# Mutating a nanobody against an acyl carrier protein

The target is an acyl carrier protein from Actinomycetes: MPVADRLHSVFVTALELVPDDDVEHLQHRDHPRWDSLGHLALVVAIEDEFEVELTSDQLIGISSFAAALSTLRELGVRD

The starting nanobody, numbered sequentially rather than by an antibody scheme: EVQLVESGGGVVQPGGSLRLSCVASRITYPLKLMAWYRQTPGNQRDWLATILSNGFKAYADSVKGRFTVSRDNAKNTVYLQMNSLRPEDTALYYCRDAQHDYWGQGTLVTVSS

Predicted complex (target, then binder):
């Protein structure tokens, strides 16, 4: 299963998104469900799904779906 | 199923301090995302602080600078140090495994003259 599809599912579940939410255009702090608590829940869900450990800098840097996907690729997560 | 038990609540004067503890037992998985909430009658539970297993912390604006969350993984315990307490901090305080949505029973904090 493609990494992007798995990551999409993680965003939907961790941030409690609805079908109308456009995951690929969400921004941290611009969406009511992606607040400080939602962000930490998302990070933990990403770590569990992809079996990675994020540094504090990586955690802070995940401000969008694209940033999260890029971070996973830098960590060597493959399709 | 994890069991969370809060303690350390009590009555303090404004400006005082309290340290809450949340002891986890019956643990079958890592407790990566632990949080503190509080609730006043007739209101929803308000998020206060979260701590990750790696020590990363986040706080609600209402408590930032006054409350500190910490954890002792060897004791499976999460703490909430509450300083400069105000009457509006009076509430039932809950510990939560926010990843799996398990709650403790709560511990009451009363701040009054």
């Amino acid at each position: 299963m493609p990494v992007a599809d798995r990551l999409h599912s993680v965003f939907v579940t961790a941030l409690e998104l609805v079908p109308d939410d456009d995951v690929e255009h969400l921004q941290h702090r611009d969406h009511p469900r992606w607040d400080s608590l939602g962000h930490l829940a998302l990070v933990v869900a990403i770590e569990d799904e992809f079996e990675v450990e994020l540094t504090s800098d990586q955690l802070i840097g995940i401000s969008s779906f694209a940033a999260a996907l890029s971070t996973l690729r830098e960590l060597g997560v493959r399709d | 199923e994890v069991q969370l038990v809060e303690s350390g609540g009590g009555v303090v004067q404004p400006g005082g301090s309290l340290r809450l503890s949340c002891v986890a037992s019956r643990i079958t998985y890592p407790l990566k995302l632990m949080a503190w909430y509080r609730q006043t009658p007739g209101n929803q539970r308000d998020w206060l602080a979260t701590i990750l297993s790696n020590g990363f912390k986040a706080y609600a604006d209402s408590v930032k600078g006054r409350f500190t969350v910490s954890r002792d993984n060897a004791k499976n315990t999460v703490y909430l140090q509450m300083n400069s307490l105000r009457p509006e901090d009076t509430a039932l305080y809950y510990c939560r495994d926010a990843q799996h949505d398990y709650w403790g029973q709560g511990t009451l904090v009363t701040v009054s003259s």

All structures, and all verdicts on whether binding rises, falls or holds steady, are computed rather than measured.

## Trial 1: Leucine at 99

With leucine in place of the nanobody's Gln99, predicted affinity decreases. This CDR3 glutamine rests against target Val44 and hydrogen-bonds to target Asp48. Leucine cannot form that bond, which may explain the loss, though the mutant has no reliably modelled pose. The starting design remains the template, the best design so far.

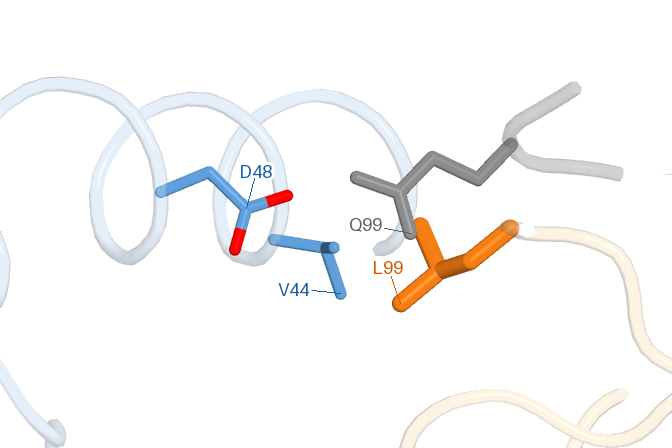
Leucine in place of Gln99 with target Val44 and Asp48, showing the old side chain in gray, the new in orange and target residues in blue. The close-ups each come from a single predicted structure, whose polar contacts are dashed; only those that persist from model to model count as bonds in the text.

## Trial 2: Valine at 99

Valine in place of Gln99 is disfavored by the calculation, and its contacts are uncertain. Shorter than glutamine and nonpolar, it gives up the hydrogen bond to target Asp48 and may struggle to reach Val44.

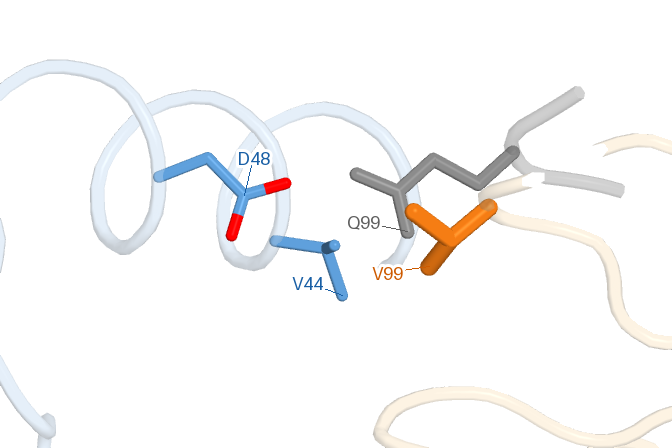
Valine in place of Gln99, with target Val44 and Asp48.

## Trial 3: Arginine at 32

Arginine in place of Lys32 reduces predicted binding. The CDR1 lysine lies against target Val44 and forms salt bridges with Glu47 and Asp48. Arginine keeps the positive charge, yet no convincing complex emerges, suggesting that its broad, flat tip fits less well.

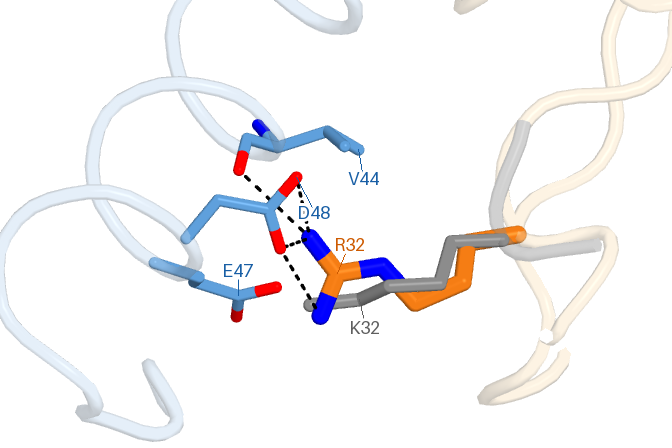
Arginine in place of Lys32, with target Val44, Glu47 and Asp48.

## Trial 4: Leucine at 56

The nanobody with leucine in place of Phe56 is predicted to bind more weakly. The CDR2 phenylalanine covers a hydrophobic patch of target Leu40, Leu59 and Ile60. Leucine may be too small to span it, although the mutant's position is unresolved.

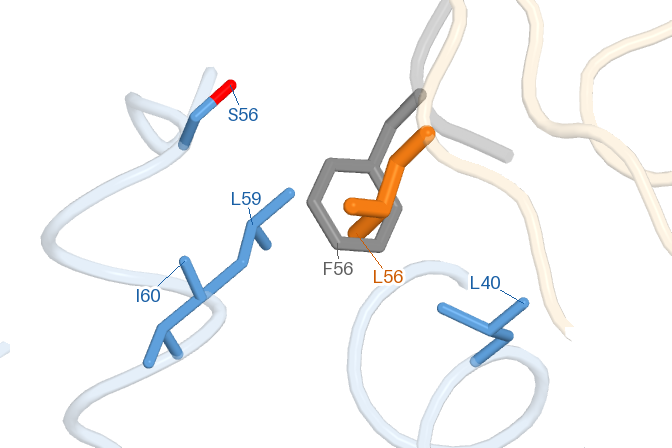
Leucine in place of Phe56, with target Leu40, Ser56, Leu59 and Ile60.

## Trial 5: Tyrosine at 58

For tyrosine in place of Ala58, the predicted effect is negative. This CDR2 alanine only grazes target Leu40, but light contact need not mean room for a ring. Crowding is plausible, with no dependable structure to confirm it.

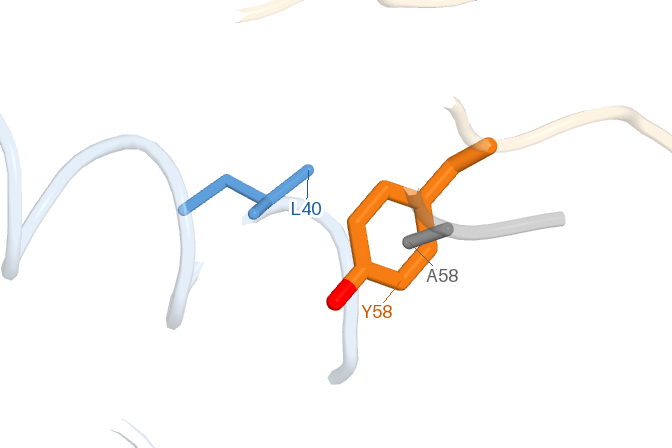
Tyrosine in place of Ala58, with target Leu40.

## Trial 6: Tryptophan at 99

Tryptophan in place of Gln99 lowers predicted affinity and leaves the binding geometry unclear. Its rigid ring offers more surface for target Val44, but probably cannot reproduce glutamine's hydrogen bond to Asp48.

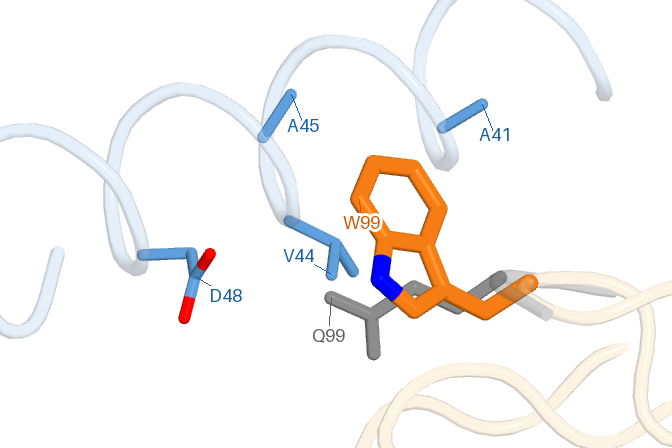
Tryptophan in place of Gln99, with target Ala41, Val44, Ala45 and Asp48.

## Trial 7: Leucine at 50

With leucine in place of Thr50, predicted binding is reduced. The CDR2 threonine sits against target Leu40, a chemically suitable partner for leucine. The mutant cannot be placed with confidence, however, so the extra bulk may outweigh any hydrophobic gain.

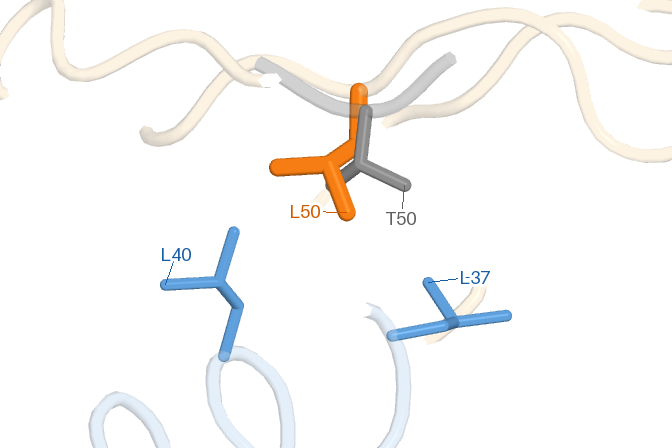
Leucine in place of Thr50, with target Leu37 and Leu40.

## Trial 8: Tryptophan at 56

Tryptophan in place of Phe56 is disfavored by the calculation. Phenylalanine's packing on target Leu40, Leu59 and Ile60 gives way to an ill-defined complex. Since smaller leucine also loses, the patch seems to select for shape as well as hydrophobicity.

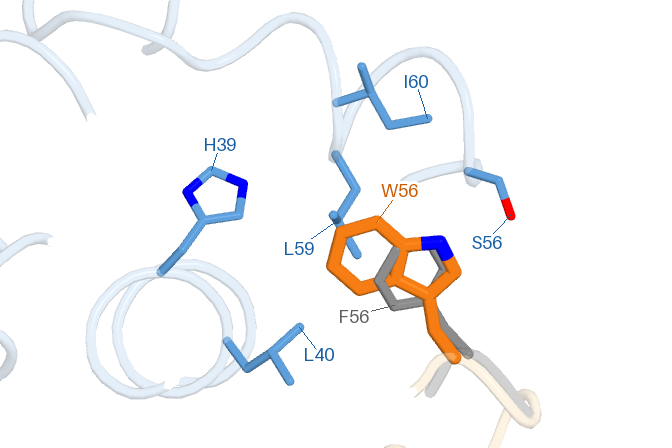
Tryptophan in place of Phe56, with target His39, Leu40, Ser56, Leu59 and Ile60.

## Trial 9: Phenylalanine at 33

Putting phenylalanine in place of Leu33 has a negative predicted effect. The CDR1 leucine nestles against Leu40, Ala41 and Val44 on a target helix. A larger, flat ring may fit that surface poorly, though the model is too uncertain to show how.

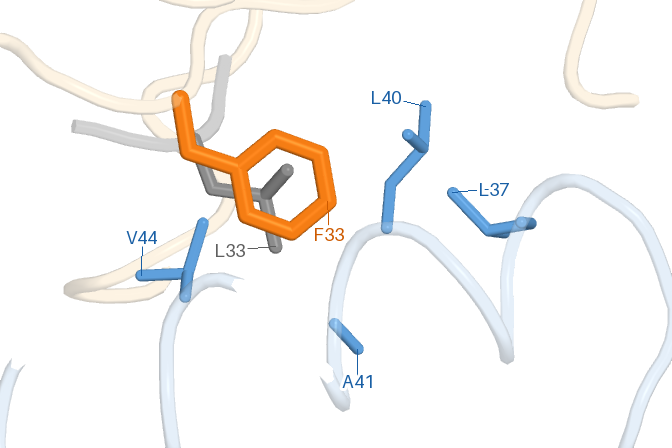
Phenylalanine in place of Leu33, with target Leu37, Leu40, Ala41 and Val44.

## Trial 10: Proline at 58

With proline in place of Ala58, predicted affinity decreases, so the template is still the starting design. Alanine has only a faint contact with target Leu40 to lose, and the mutant yields no trustworthy pose. Proline's restricted backbone is one possible cause.

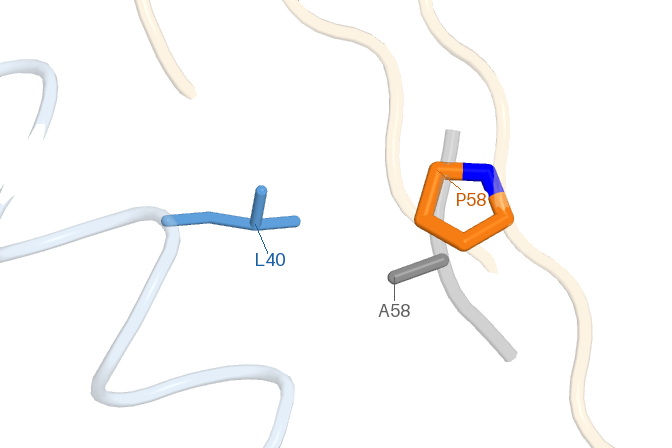
Proline in place of Ala58, with target Leu40.

## Trial 11: Methionine at 98

Methionine in place of Ala98 improves predicted binding. The CDR3 alanine makes no consistent target contact, whereas methionine reaches target Leu37, probably burying more hydrophobic surface. Elsewhere, binder Thr50 shifts its packing from target Leu40 to Leu37, and binder Ala58 settles against target Ser36. This mutant becomes the template.

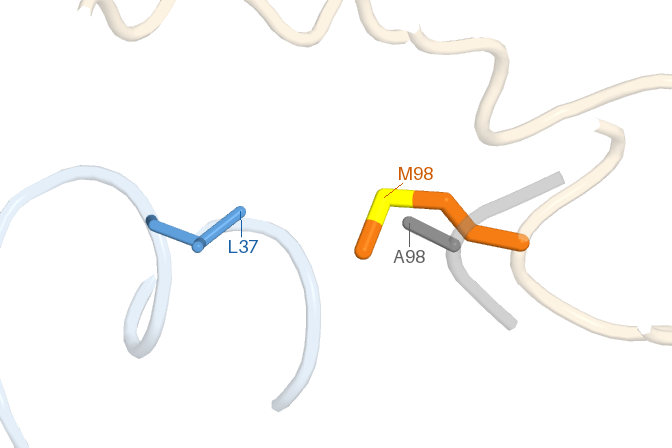
Methionine in place of Ala98, with target Leu37.

## Trial 12: Isoleucine at 52

With isoleucine in place of Leu52, the nanobody is predicted to bind more tightly. In the template, this CDR2 leucine merely brushes target Leu40, Val44 and Leu59, while isoleucine packs against Leu40 and Val44. The two are isomers, so branching nearer the backbone apparently suits this helix better. Ile52 joins Met98 in the template.

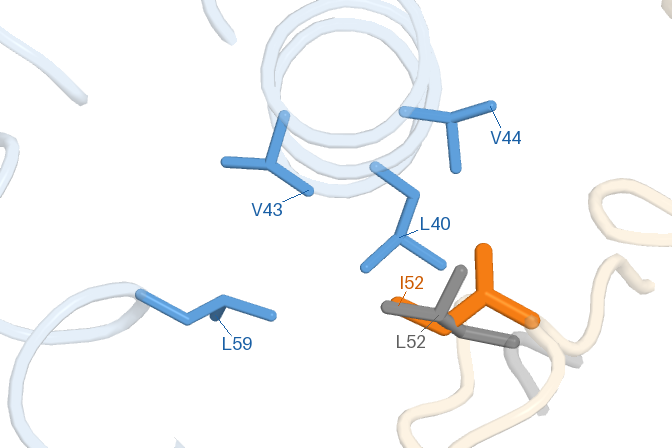
Isoleucine in place of Leu52, with target Leu40, Val43, Val44 and Leu59.

## Trial 13: Tyrosine at 33

Tyrosine in place of Leu33 is strongly disfavored by the calculation. The template's leucine contacts target Leu40 and Ala41. Tyrosine instead meets Val43, Val44 and Glu47, hydrogen-bonding to the last, and the whole nanobody shifts.

Binder Trp47 gains contacts with target Ser36 and Leu40, and binder Asn54 hydrogen-bonds to target Ser56. However, binder Lys32 loses target Val44 and its salt bridge to Asp48, while binder Thr50 leaves target Leu37. The new contacts seem a poor trade for the old.

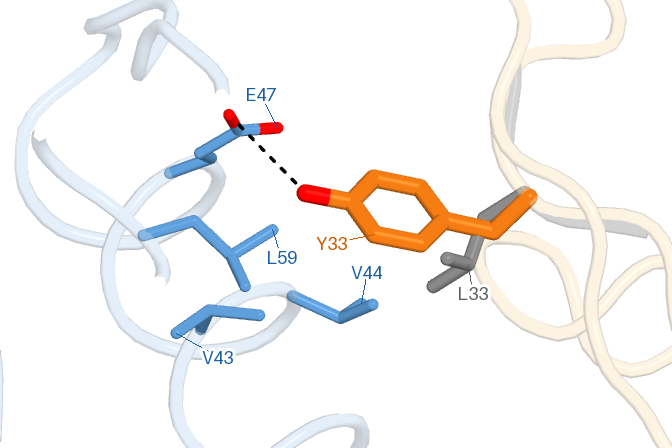
Tyrosine in place of Leu33, with the old binder laid onto the new pose and target Val43, Val44, Glu47 and Leu59.

## Trial 14: Methionine at 52

With methionine in place of Ile52, predicted affinity decreases sharply. Methionine keeps contact with target Val44 but exchanges Leu40 for Leu59. Taken with leucine's looser fit, this suggests that compact packing against Leu40 matters here, and methionine's flexibility may add a cost.

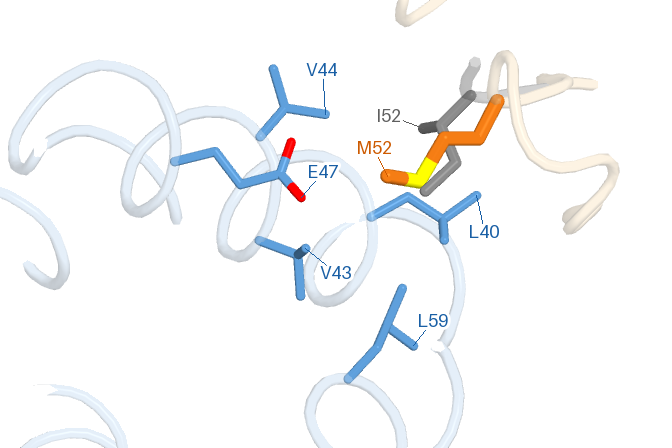
Methionine in place of Ile52, with target Leu40, Val43, Val44, Glu47 and Leu59.

## Trial 15: Arginine at 58

Arginine in place of Ala58 greatly reduces predicted binding. The template's alanine now sits against target Ser36, and no credible arrangement is found with arginine. As with tyrosine, there may be too little room, and burying a charge could add to the penalty.

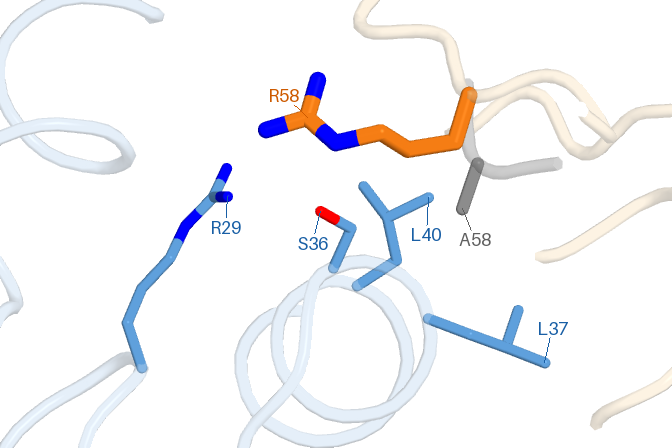
Arginine in place of Ala58, with target Arg29, Ser36, Leu37 and Leu40.

## Trial 16: Proline at 57

Proline in place of Lys57 is favored by the calculation. Both residues only skim target Leu40, so their own contacts do not explain the gain. Next door, binder Phe56 recovers the packing on Leu40 that it had in the starting design, perhaps because proline steadies CDR2 in a suitable shape. Pro57 is carried into the template.

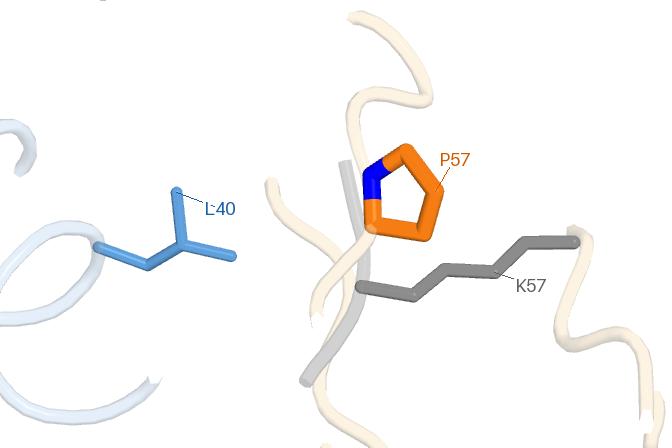
Proline in place of Lys57, with target Leu40.

## Trial 17: Isoleucine at 99

For isoleucine in place of Gln99, the predicted effect is negative. The hydrogen bond to target Asp48 disappears, and packing on Val44 fades to a glancing touch. Every replacement here points to a need for glutamine's combination of reach and a polar tip.

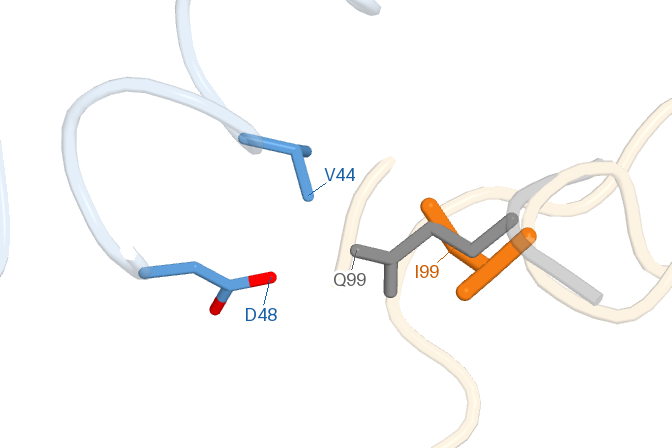
Isoleucine in place of Gln99, with target Val44 and Asp48.

## Trial 18: Alanine at 56

With alanine in place of Phe56, the nanobody is predicted to bind more weakly. Where the ring covers target Leu40, Leu59 and Ile60, the methyl group hardly reaches the two leucines and misses Ile60. Lost hydrophobic packing is the likely cause, and the template keeps Phe56.

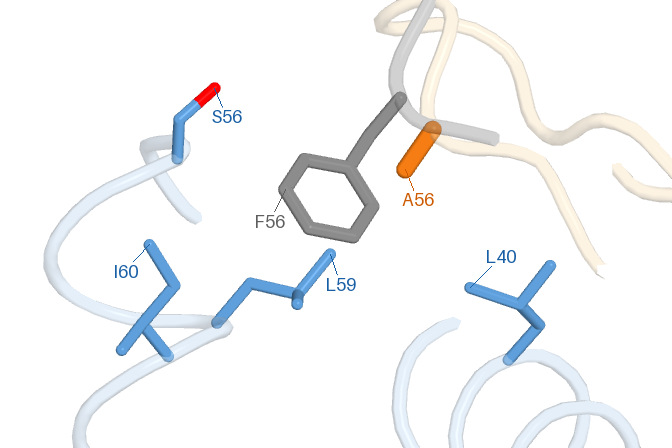
Alanine in place of Phe56, with target Leu40, Ser56, Leu59 and Ile60.

## What this target wants from a binder

The best design has isoleucine in place of Leu52, proline in place of Lys57 and methionine in place of Ala98. Its interface is confidently modelled, and it is predicted to bind far more tightly than the starting nanobody.

Its sequence: EVQLVESGGGVVQPGGSLRLSCVASRITYPLKLMAWYRQTPGNQRDWLATIISNGFPAYADSVKGRFTVSRDNAKNTVYLQMNSLRPEDTALYYCRDMQHDYWGQGTLVTVSS

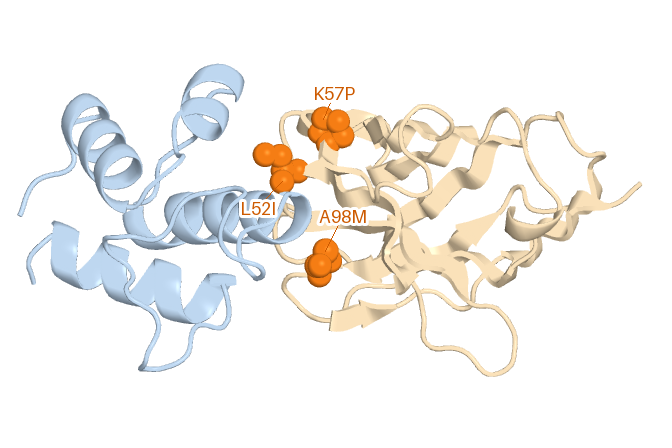
The final complex, with the target pale blue, the binder pale orange and the mutated side chains Ile52, Pro57 and Met98 as orange spheres.

The predictions favor closely fitted hydrophobic side chains along the target's helical surface of Leu37, Leu40, Ala41 and Val44. On the binder, that means leucine at 33, isoleucine at 52 and a long methionine at 98, supported by a small threonine at 50 and framework Trp47. Phenylalanine at 56 extends the coverage to target Leu59 and Ile60, possibly helped by proline at 57. Target Asp48 is best served by polar partners, with a salt bridge from binder Lys32 and a hydrogen bond from Gln99.

The calculations argue against aromatic rings at binder position 33, hydrophobic replacements at 99, and large side chains or proline at 58. Even modest swaps, such as arginine at 32, leucine at 50, methionine at 52, or leucine or tryptophan at 56, reduce predicted binding, which suggests that shape matters here as much as chemical class.